Changing an antibody Fv against a RelE/ParE family toxin

The target is a type II toxin-antitoxin system RelE/ParE family toxin from Vibrionaceae: MAQPEILYTETCYNTIDDRINYFSQWNDENAVIERMEVLINRFENNVSDNPEIYSRCRELSEFGITDIRQFSADGFRVLYEYNETLNKITVLLLLSDKQDLQKTLVDYCLIYK

The starting Fv, with each chain numbered sequentially, is: VH: QVQLQESGPGLVKPSETLSLTCTVSGFSISDYRLHWVRQAPGKGLEWLGVINGNGRTYYNTPFTSRLTISVDTSKNQFSLKLSSVTAADTAVYYCARQLSFALDHWGQGTLVTVSS VL: EIVLTQSPDFQSVTPKEKVTITCRASQSIKLWLHWYQQKPDQSPKLLIKHATSLESGIPSRFSGSGSGTDFTLTINSLEAEDAATYYCQQSRSQRWTFGQGTKLEIK

In silico complex, binder last:
Amino acid sequence: MAQPEILYTETCYNTIDDRINYFSQWNDENAVIERMEVLINRFENNVSDNPEIYSRCRELSEFGITDIRQFSADGFRVLYEYNETLNKITVLLLLSDKQDLQKTLVDYCLIYK
Amino acid sequence: QVQLQESGPGLVKPSETLSLTCTVSGFSISDYRLHWVRQAPGKGLEWLGVINGNGRTYYNTPFTSRLTISVDTSKNQFSLKLSSVTAADTAVYYCARQLSFALDHWGQGTLVTVSS
Amino acid sequence: EIVLTQSPDFQSVTPKEKVTITCRASQSIKLWLHWYQQKPDQSPKLLIKHATSLESGIPSRFSGSGSGTDFTLTINSLEAEDAATYYCQQSRSQRWTFGQGTKLEIK
């Protein structure tokens, strides 16, 4: 089976930028950027073989949004959806484990509207 | 020592397929994203696309129907094929390695001329 | 598509001069702007990454500034070997783009 297409939303890029800015307050910026690159590569490698292997995001399921899945690694969460018909992954958000997911979703969903 | 080297025919006839190989040493291609960039004579740099070690690609929009980038990890090589070429595809073609979301090492480049 | 527009296209400069090259993005690219140097008949070489971070082995006379949409490459006290074409490039989007280039010649 062909590997899925992976696309990143503008919101996802903004959440990546936010985490880089946040952690660069206490860490070397280049090191933070390299950590983000490693995380993204791990995510892509793991979802390429089986896009549906990871659990749906519980917090979003409580709002009736059941088609968004979560990959977790290295203290971060990557939220994505998979369209089986198009064989396409759309990456929606990157968050650290300690962020309030519910608050973050409200902030970005309101902007999306 | 990180090195990238492009190879392939320097002359390609119109409507045929341009085919290039980048041979890499000093690192494993499975650990990095690898890019193709071209430069028409006297013109600027044009990004063509990227491949990772799993063979996943992303192509610049104008090339999605003609461009194929592939990887052969056993040979530490990746390649470019551009179909249906015209004179507009005459350029120096570079391969490059991504590190920290920038292109930290480039090959020497190879000129490909499209001419009858 | 994120368009990068450099200014100027060409500049004739004298050694020891301070040189400033600008790059403007069509939309915010935050810190994801990189500068490359390409000497005649050579491949590009990374100078500055993430707008301001000097790449290892690059002389300290090179510096970068800016964020968002407006970026600047500065060469303090130009040397003859700095005659080259300079490109900015963004990696904020999956589709990477380069500026059109700025050519510096020694007067």

All structures and binding outcomes here are computed predictions, not laboratory measurements.

Round 1 changes R33 of the heavy chain to asparagine, written H:R33N (L: marks the light chain, and target residues have no prefix). The variant is predicted to bind better, so it becomes the template, the design on which further changes are made. In CDR-H1, the arginine forms a hydrogen bond to N41 and a salt bridge with E44, whereas the asparagine only grazes N41. Losing contacts does not explain a gain, but the long, charged side chain may cost more to accommodate than its bonds repay.

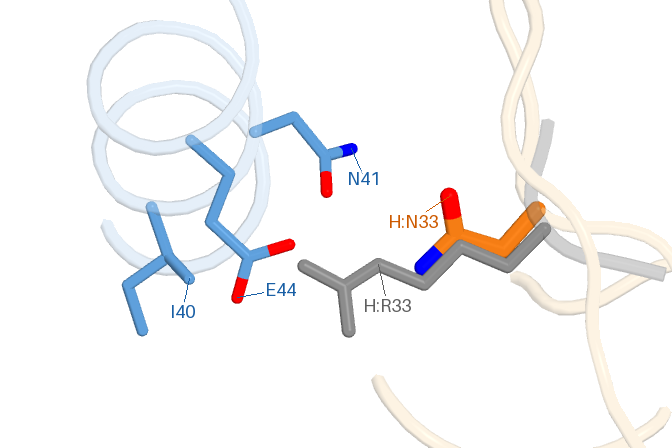
H:R33N is shown with the old side chain in gray, the new one in orange, and target I40, N41 and E44 in blue. Each close-up shows one of several predicted models, with close polar atoms joined by dashes; only those that persist from model to model count as bonds in the text.

Round 2 makes H:R56Q in CDR-H2, and the predicted interface is worse than the template's. The arginine bonds to the P4 backbone and rests against I6. Glutamine keeps both contacts and adds Q3 and S48. Elsewhere L:S53 gains a hydrogen bond to N30, but H:N52 loses its bond to N45 and H:S100 its bond to E34, losses that may outweigh the additions.

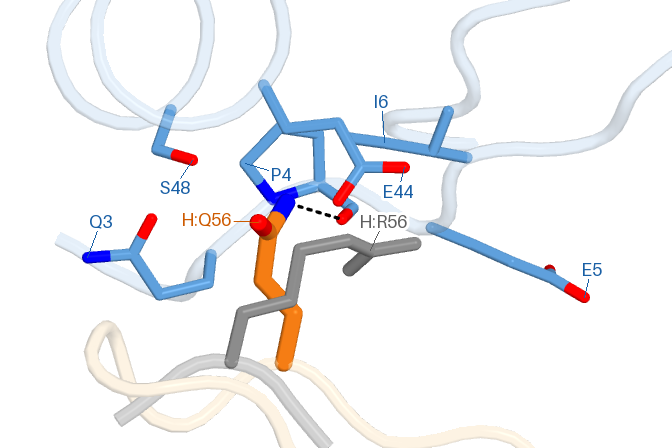
H:R56Q is shown with target Q3, P4, I6 and S48.

Round 3 combines L:K30Y in CDR-L1 with L:R92I, L:S93M and L:Q94L in CDR-L3, leaving a far weaker predicted binder. In the template, L:K30 pairs with D17, L:R92 pairs with E10 and D17, and L:Q94 bonds to the I6 backbone, while L:S93 only brushes Y13. The variant cannot be placed reliably on the target. Removing two positive charges from an acidic patch is a plausible cause, though the four changes cannot be separated.

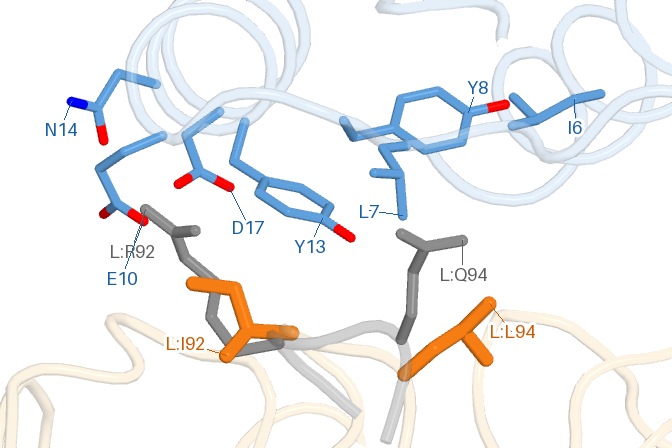
L:R92I and L:Q94L are overlaid on the template's pose beside target I6, Y8, E10, Y13 and D17.

Round 4 tries H:N54S in CDR-H2. Versus the template, it is predicted to bind about equally well, and it is not carried forward. Serine gives up asparagine's packing against N45 but keeps a hydrogen bond to it, suggesting that either small polar residue serves here.

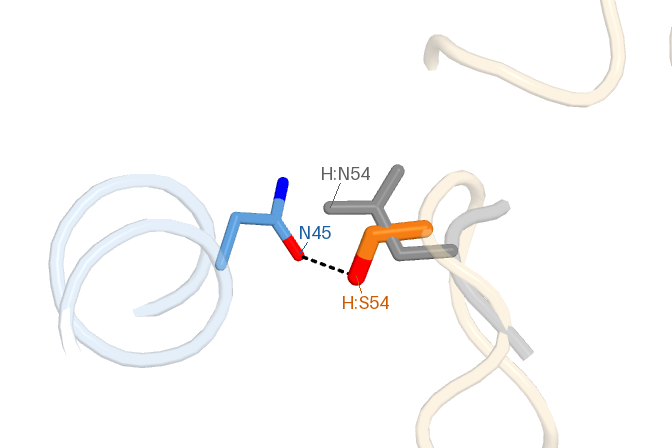
H:N54S is shown next to target N45.

If we introduce H:F101G in round 5, we see far looser predicted binding. This CDR-H3 phenylalanine lies against I33 and E37, and its backbone bonds to E37. With glycine, no dependable binding pose emerges. Glycine could still offer the backbone bond, so the likelier problems are the missing ring and a floppier loop.

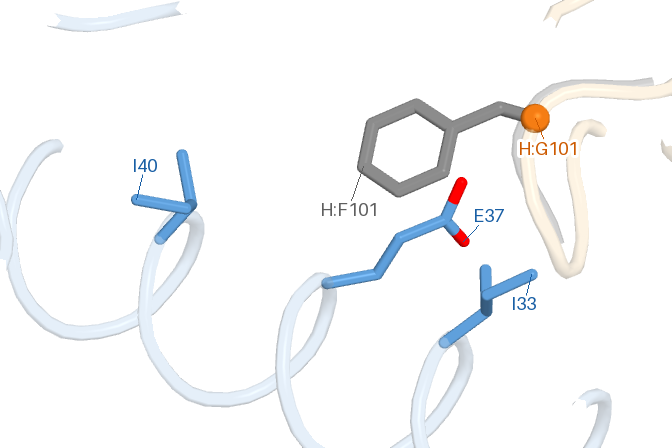
H:F101G is shown with target I33, E37 and I40.

In round 6, H:Q98I, also in CDR-H3, makes predicted binding much weaker. The glutamine hydrogen-bonds to E37, which isoleucine's side chain cannot do. The variant's placement is uncertain, but a branched hydrocarbon would presumably leave that carboxylate short of a partner.

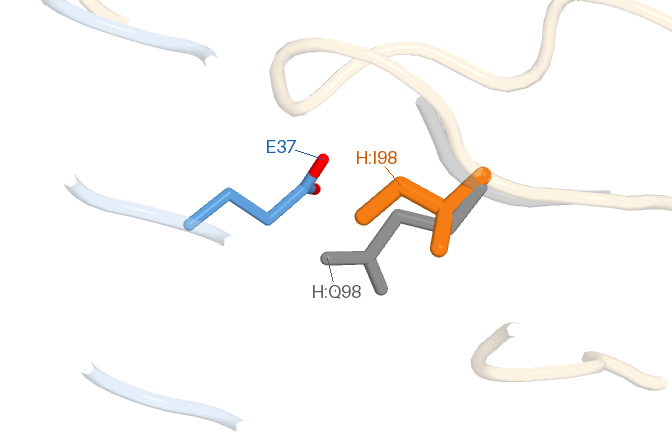
H:Q98I is overlaid on the template's pose beside target E37.

Round 7 brings together H:R56W, H:Q98K, L:W32N and L:Q94E. This variant is one to drop, with far worse predicted binding and no trustworthy pose. It replaces the template's partners for P4, I6, Y8 and E37, along with the CDR-L1 tryptophan that covers I20 and I33 and bonds to D17. Any of these changes could contribute.

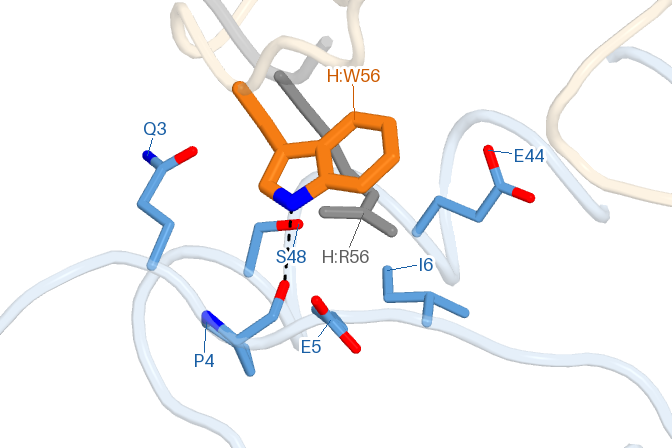
H:R56W is shown with target P4, I6, E44 and S48.

Round 8 tests L:R92V alone, and the modelled interface is far worse than the template's. The arginine forms salt bridges with E10 and D17, lies along Y13 and bonds to N14. Valine is short and uncharged, and the variant finds no convincing position. This suggests that the arginine anchors the light chain to that target helix.

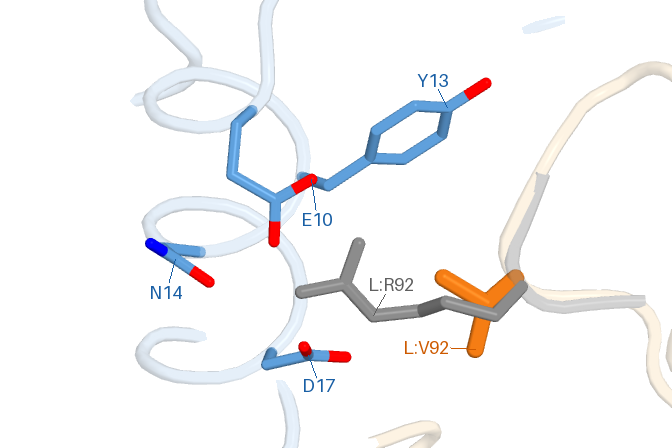
L:R92V is overlaid on the template's pose with target E10, Y13, N14 and D17.

In round 9, H:S100T, L:S53G, L:R92K and L:S93Y leave the Fv a much weaker binder in the prediction. In the template, H:S100 bonds to E34 and E37, while the two light-chain serines hardly reach the target. The new contacts are too uncertain to read. Lysine keeps the charge of L:R92 but lacks its forked group of hydrogen-bond donors, which may matter, although three other changes accompany it.

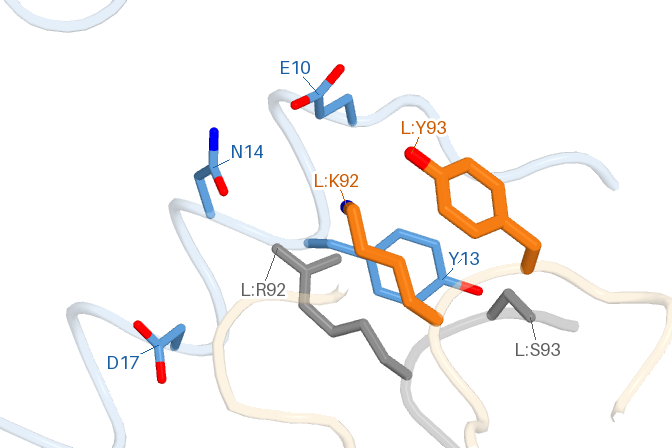
L:R92K and L:S93Y are shown with target E10, Y13, N14 and D17.

Round 10 tries H:R56S. Versus the template, it is predicted to bind better, and it is carried forward alongside H:R33N. Serine trades the arginine's contacts with P4 and I6 for a hydrogen bond to S48. Nearby, H:N52 switches from N45 to E44, H:N54 exchanges a bond to N45 for one to D49, and H:Y58 settles against L7. Glutamine also reaches S48 in round 2, so the benefit more likely comes from a small side chain letting CDR-H2 reseat itself.

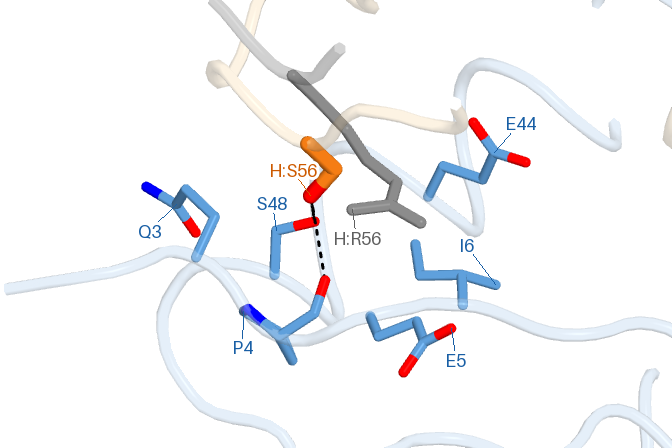
H:R56S is shown with target P4, I6, E44 and S48.

If we introduce H:N54I, H:S100K, H:F101V and L:R92K in round 11, predicted binding becomes far looser. The set removes the side chains that bond to D49 and E34, shrinks the one covering I33, and again replaces the arginine between E10 and D17. No reliable complex is obtained, and the loss cannot be assigned to one change.

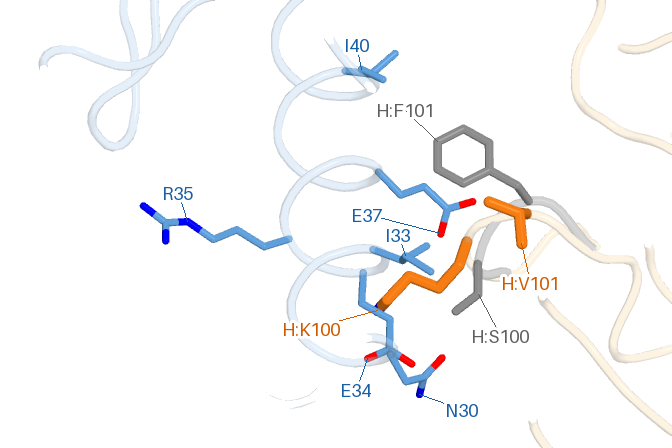
H:S100K and H:F101V are overlaid on the template's pose near target I33, E34, E37 and I40.

In round 12, H:N52Q, H:N54S, H:S56I and L:R95L together make predicted binding weaker. Hydrogen bonds from the three heavy-chain positions to E44, D49 and S48 disappear, replaced mostly by packing. H:Y58 leaves L7 and bonds to the I6 backbone, while neither L:R95 nor L:L95 consistently meets the target. The pattern suggests that packing is a poor substitute for polar bonds on this patch.

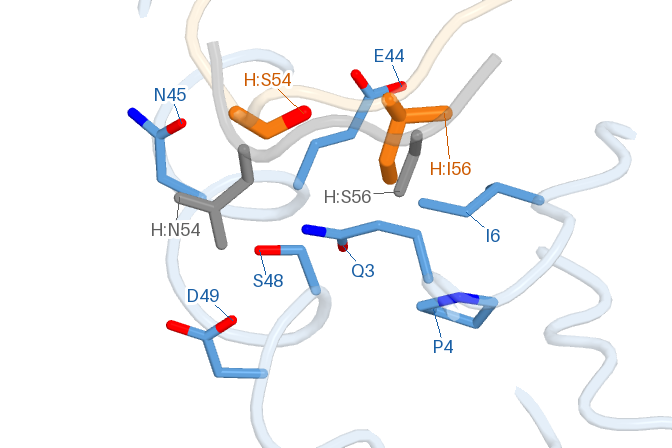
H:N54S and H:S56I are shown with target Q3, I6, E44, N45, S48 and D49.

Round 13 makes L:H50I in CDR-L2. The variant is predicted to bind far worse and is dropped. Histidine sits against I33, whereas isoleucine only skims E37 and the whole pose shifts. A hydrophobic side chain might seem a natural match for I33, but the flat, polar ring apparently helps position the Fv.

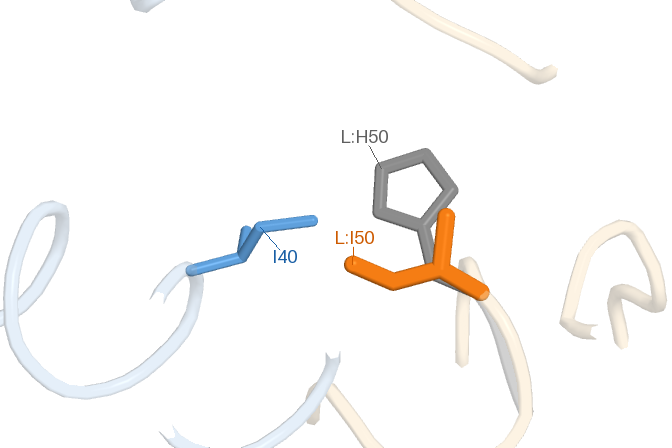
L:H50I is shown near target I40, with the template laid onto the variant's pose.

Round 14 combines H:N33F, H:N54S, H:L99K and L:S93T. The predicted interface is better than the template's, and all four changes are carried forward. Where H:N33 scarcely reaches the target, phenylalanine fits against I40, N41 and E44. The backbones of H:S30 and H:D31 gain bonds to N41, and that of H:S30 also to N45. H:S54 keeps Q3 and N45 but gives up S48 and D49, while H:K99 and L:T93 make only glancing contact. The ring is a plausible source of the gain, but it is not tested alone.

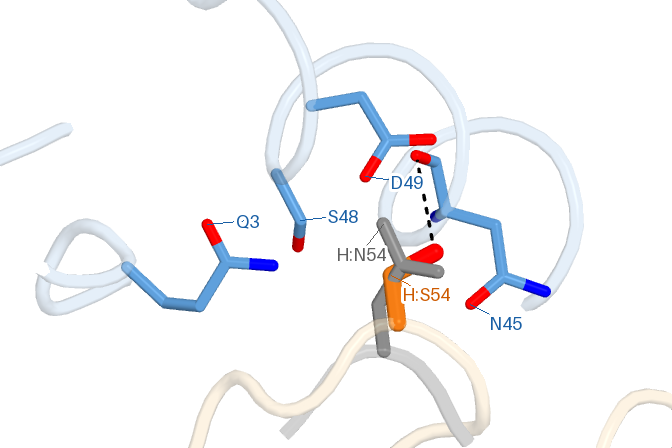
H:N54S is shown with target Q3, N45, S48 and D49.

In round 15, H:Y32G, H:S54N, H:S100T and L:W32Y leave a far weaker predicted binder. H:T100 packs against I33 and E34 but loses serine's bonds to N30 and E34. L:Y32 still bonds to D17 but no longer covers I20 and I33. H:G32 grazes N41 as the tyrosine does, yet the neighbouring backbone bonds from H:S30 and H:D31 vanish. CDR-H2 gains bonds, including one from H:N54 to D49, which apparently do not compensate.

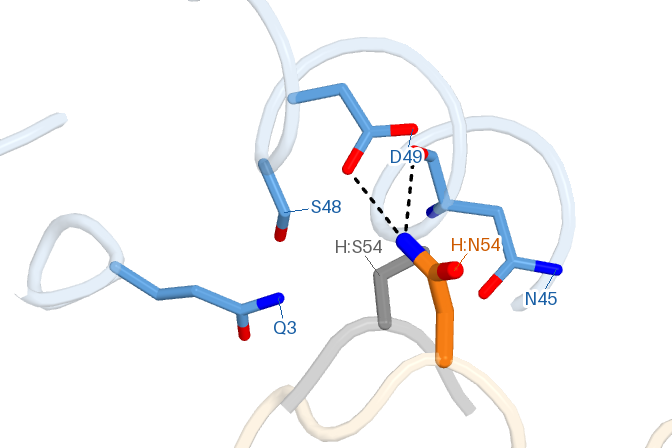
H:S54N is shown with target Q3, N45, S48 and D49.

Round 16 tries H:S54T, H:Q98N, H:F101K and L:T93F. Versus the template, this set is predicted to bind far worse, with no pose firm enough to interpret. It shortens the side chain that reaches E37 and replaces the ring on I33, E37 and I40 with a flexible, charged chain. Rounds 5 and 6 make these two changes likely suspects, without clearing the others.

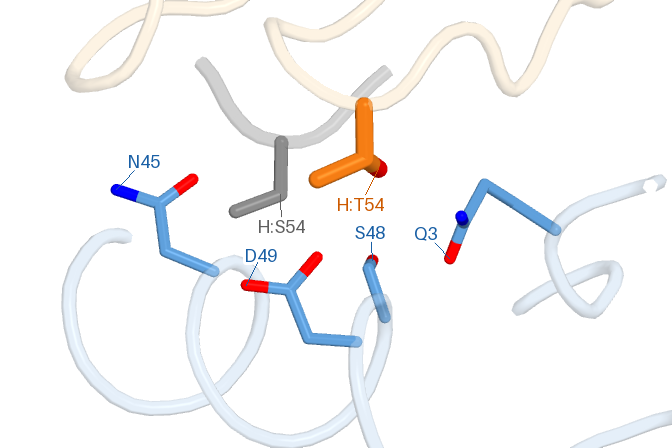
H:S54T is shown with target Q3, N45, S48 and D49.

The best design of the series is the round 14 template, predicted to bind far better than the start. It differs by H:R33F, H:N54S, H:R56S, H:L99K and L:S93T, and its sequence is: VH: QVQLQESGPGLVKPSETLSLTCTVSGFSISDYFLHWVRQAPGKGLEWLGVINGSGSTYYNTPFTSRLTISVDTSKNQFSLKLSSVTAADTAVYYCARQKSFALDHWGQGTLVTVSS VL: EIVLTQSPDFQSVTPKEKVTITCRASQSIKLWLHWYQQKPDQSPKLLIKHATSLESGIPSRFSGSGSGTDFTLTINSLEAEDAATYYCQQSRTQRWTFGQGTKLEIK

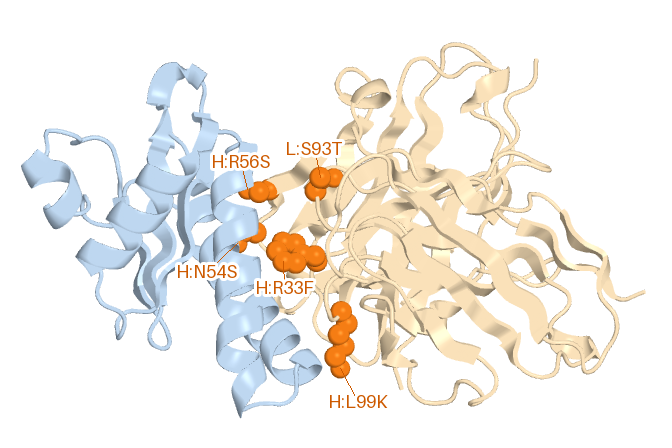
The whole final complex has the target in pale blue, the binder in pale orange, and the side chains that differ from the start as orange spheres.

Against this target, the predictions favor positive charge facing E10 and D17, supplied by L:K30 and L:R92. The arginine has the direct support: valine alone is very costly, and lysine appears only in combinations that fare poorly. Over I20, I33 and I40 they favor rings. Single changes support H:F101 and L:H50, while the case for L:W32 and H:F33 rests on contacts and combined changes. Beside these rings, they favor neutral hydrogen-bond donors, with H:Q98 facing E37 and, less certainly, H:S100 facing E34 and L:Q94 facing the backbone of I6 and Y8.

Around E44, N45 and S48, the predictions favor small polar residues in CDR-H2, particularly H:S56, with H:N54 and H:S54 about equal when compared directly. They argue against stripping away the rings, replacing polar anchors with aliphatic side chains, and assuming that every salt bridge helps. L:R92 and H:R33 both pair with acidic residues, yet replacing the first sharply weakens predicted binding and replacing the second strengthens it.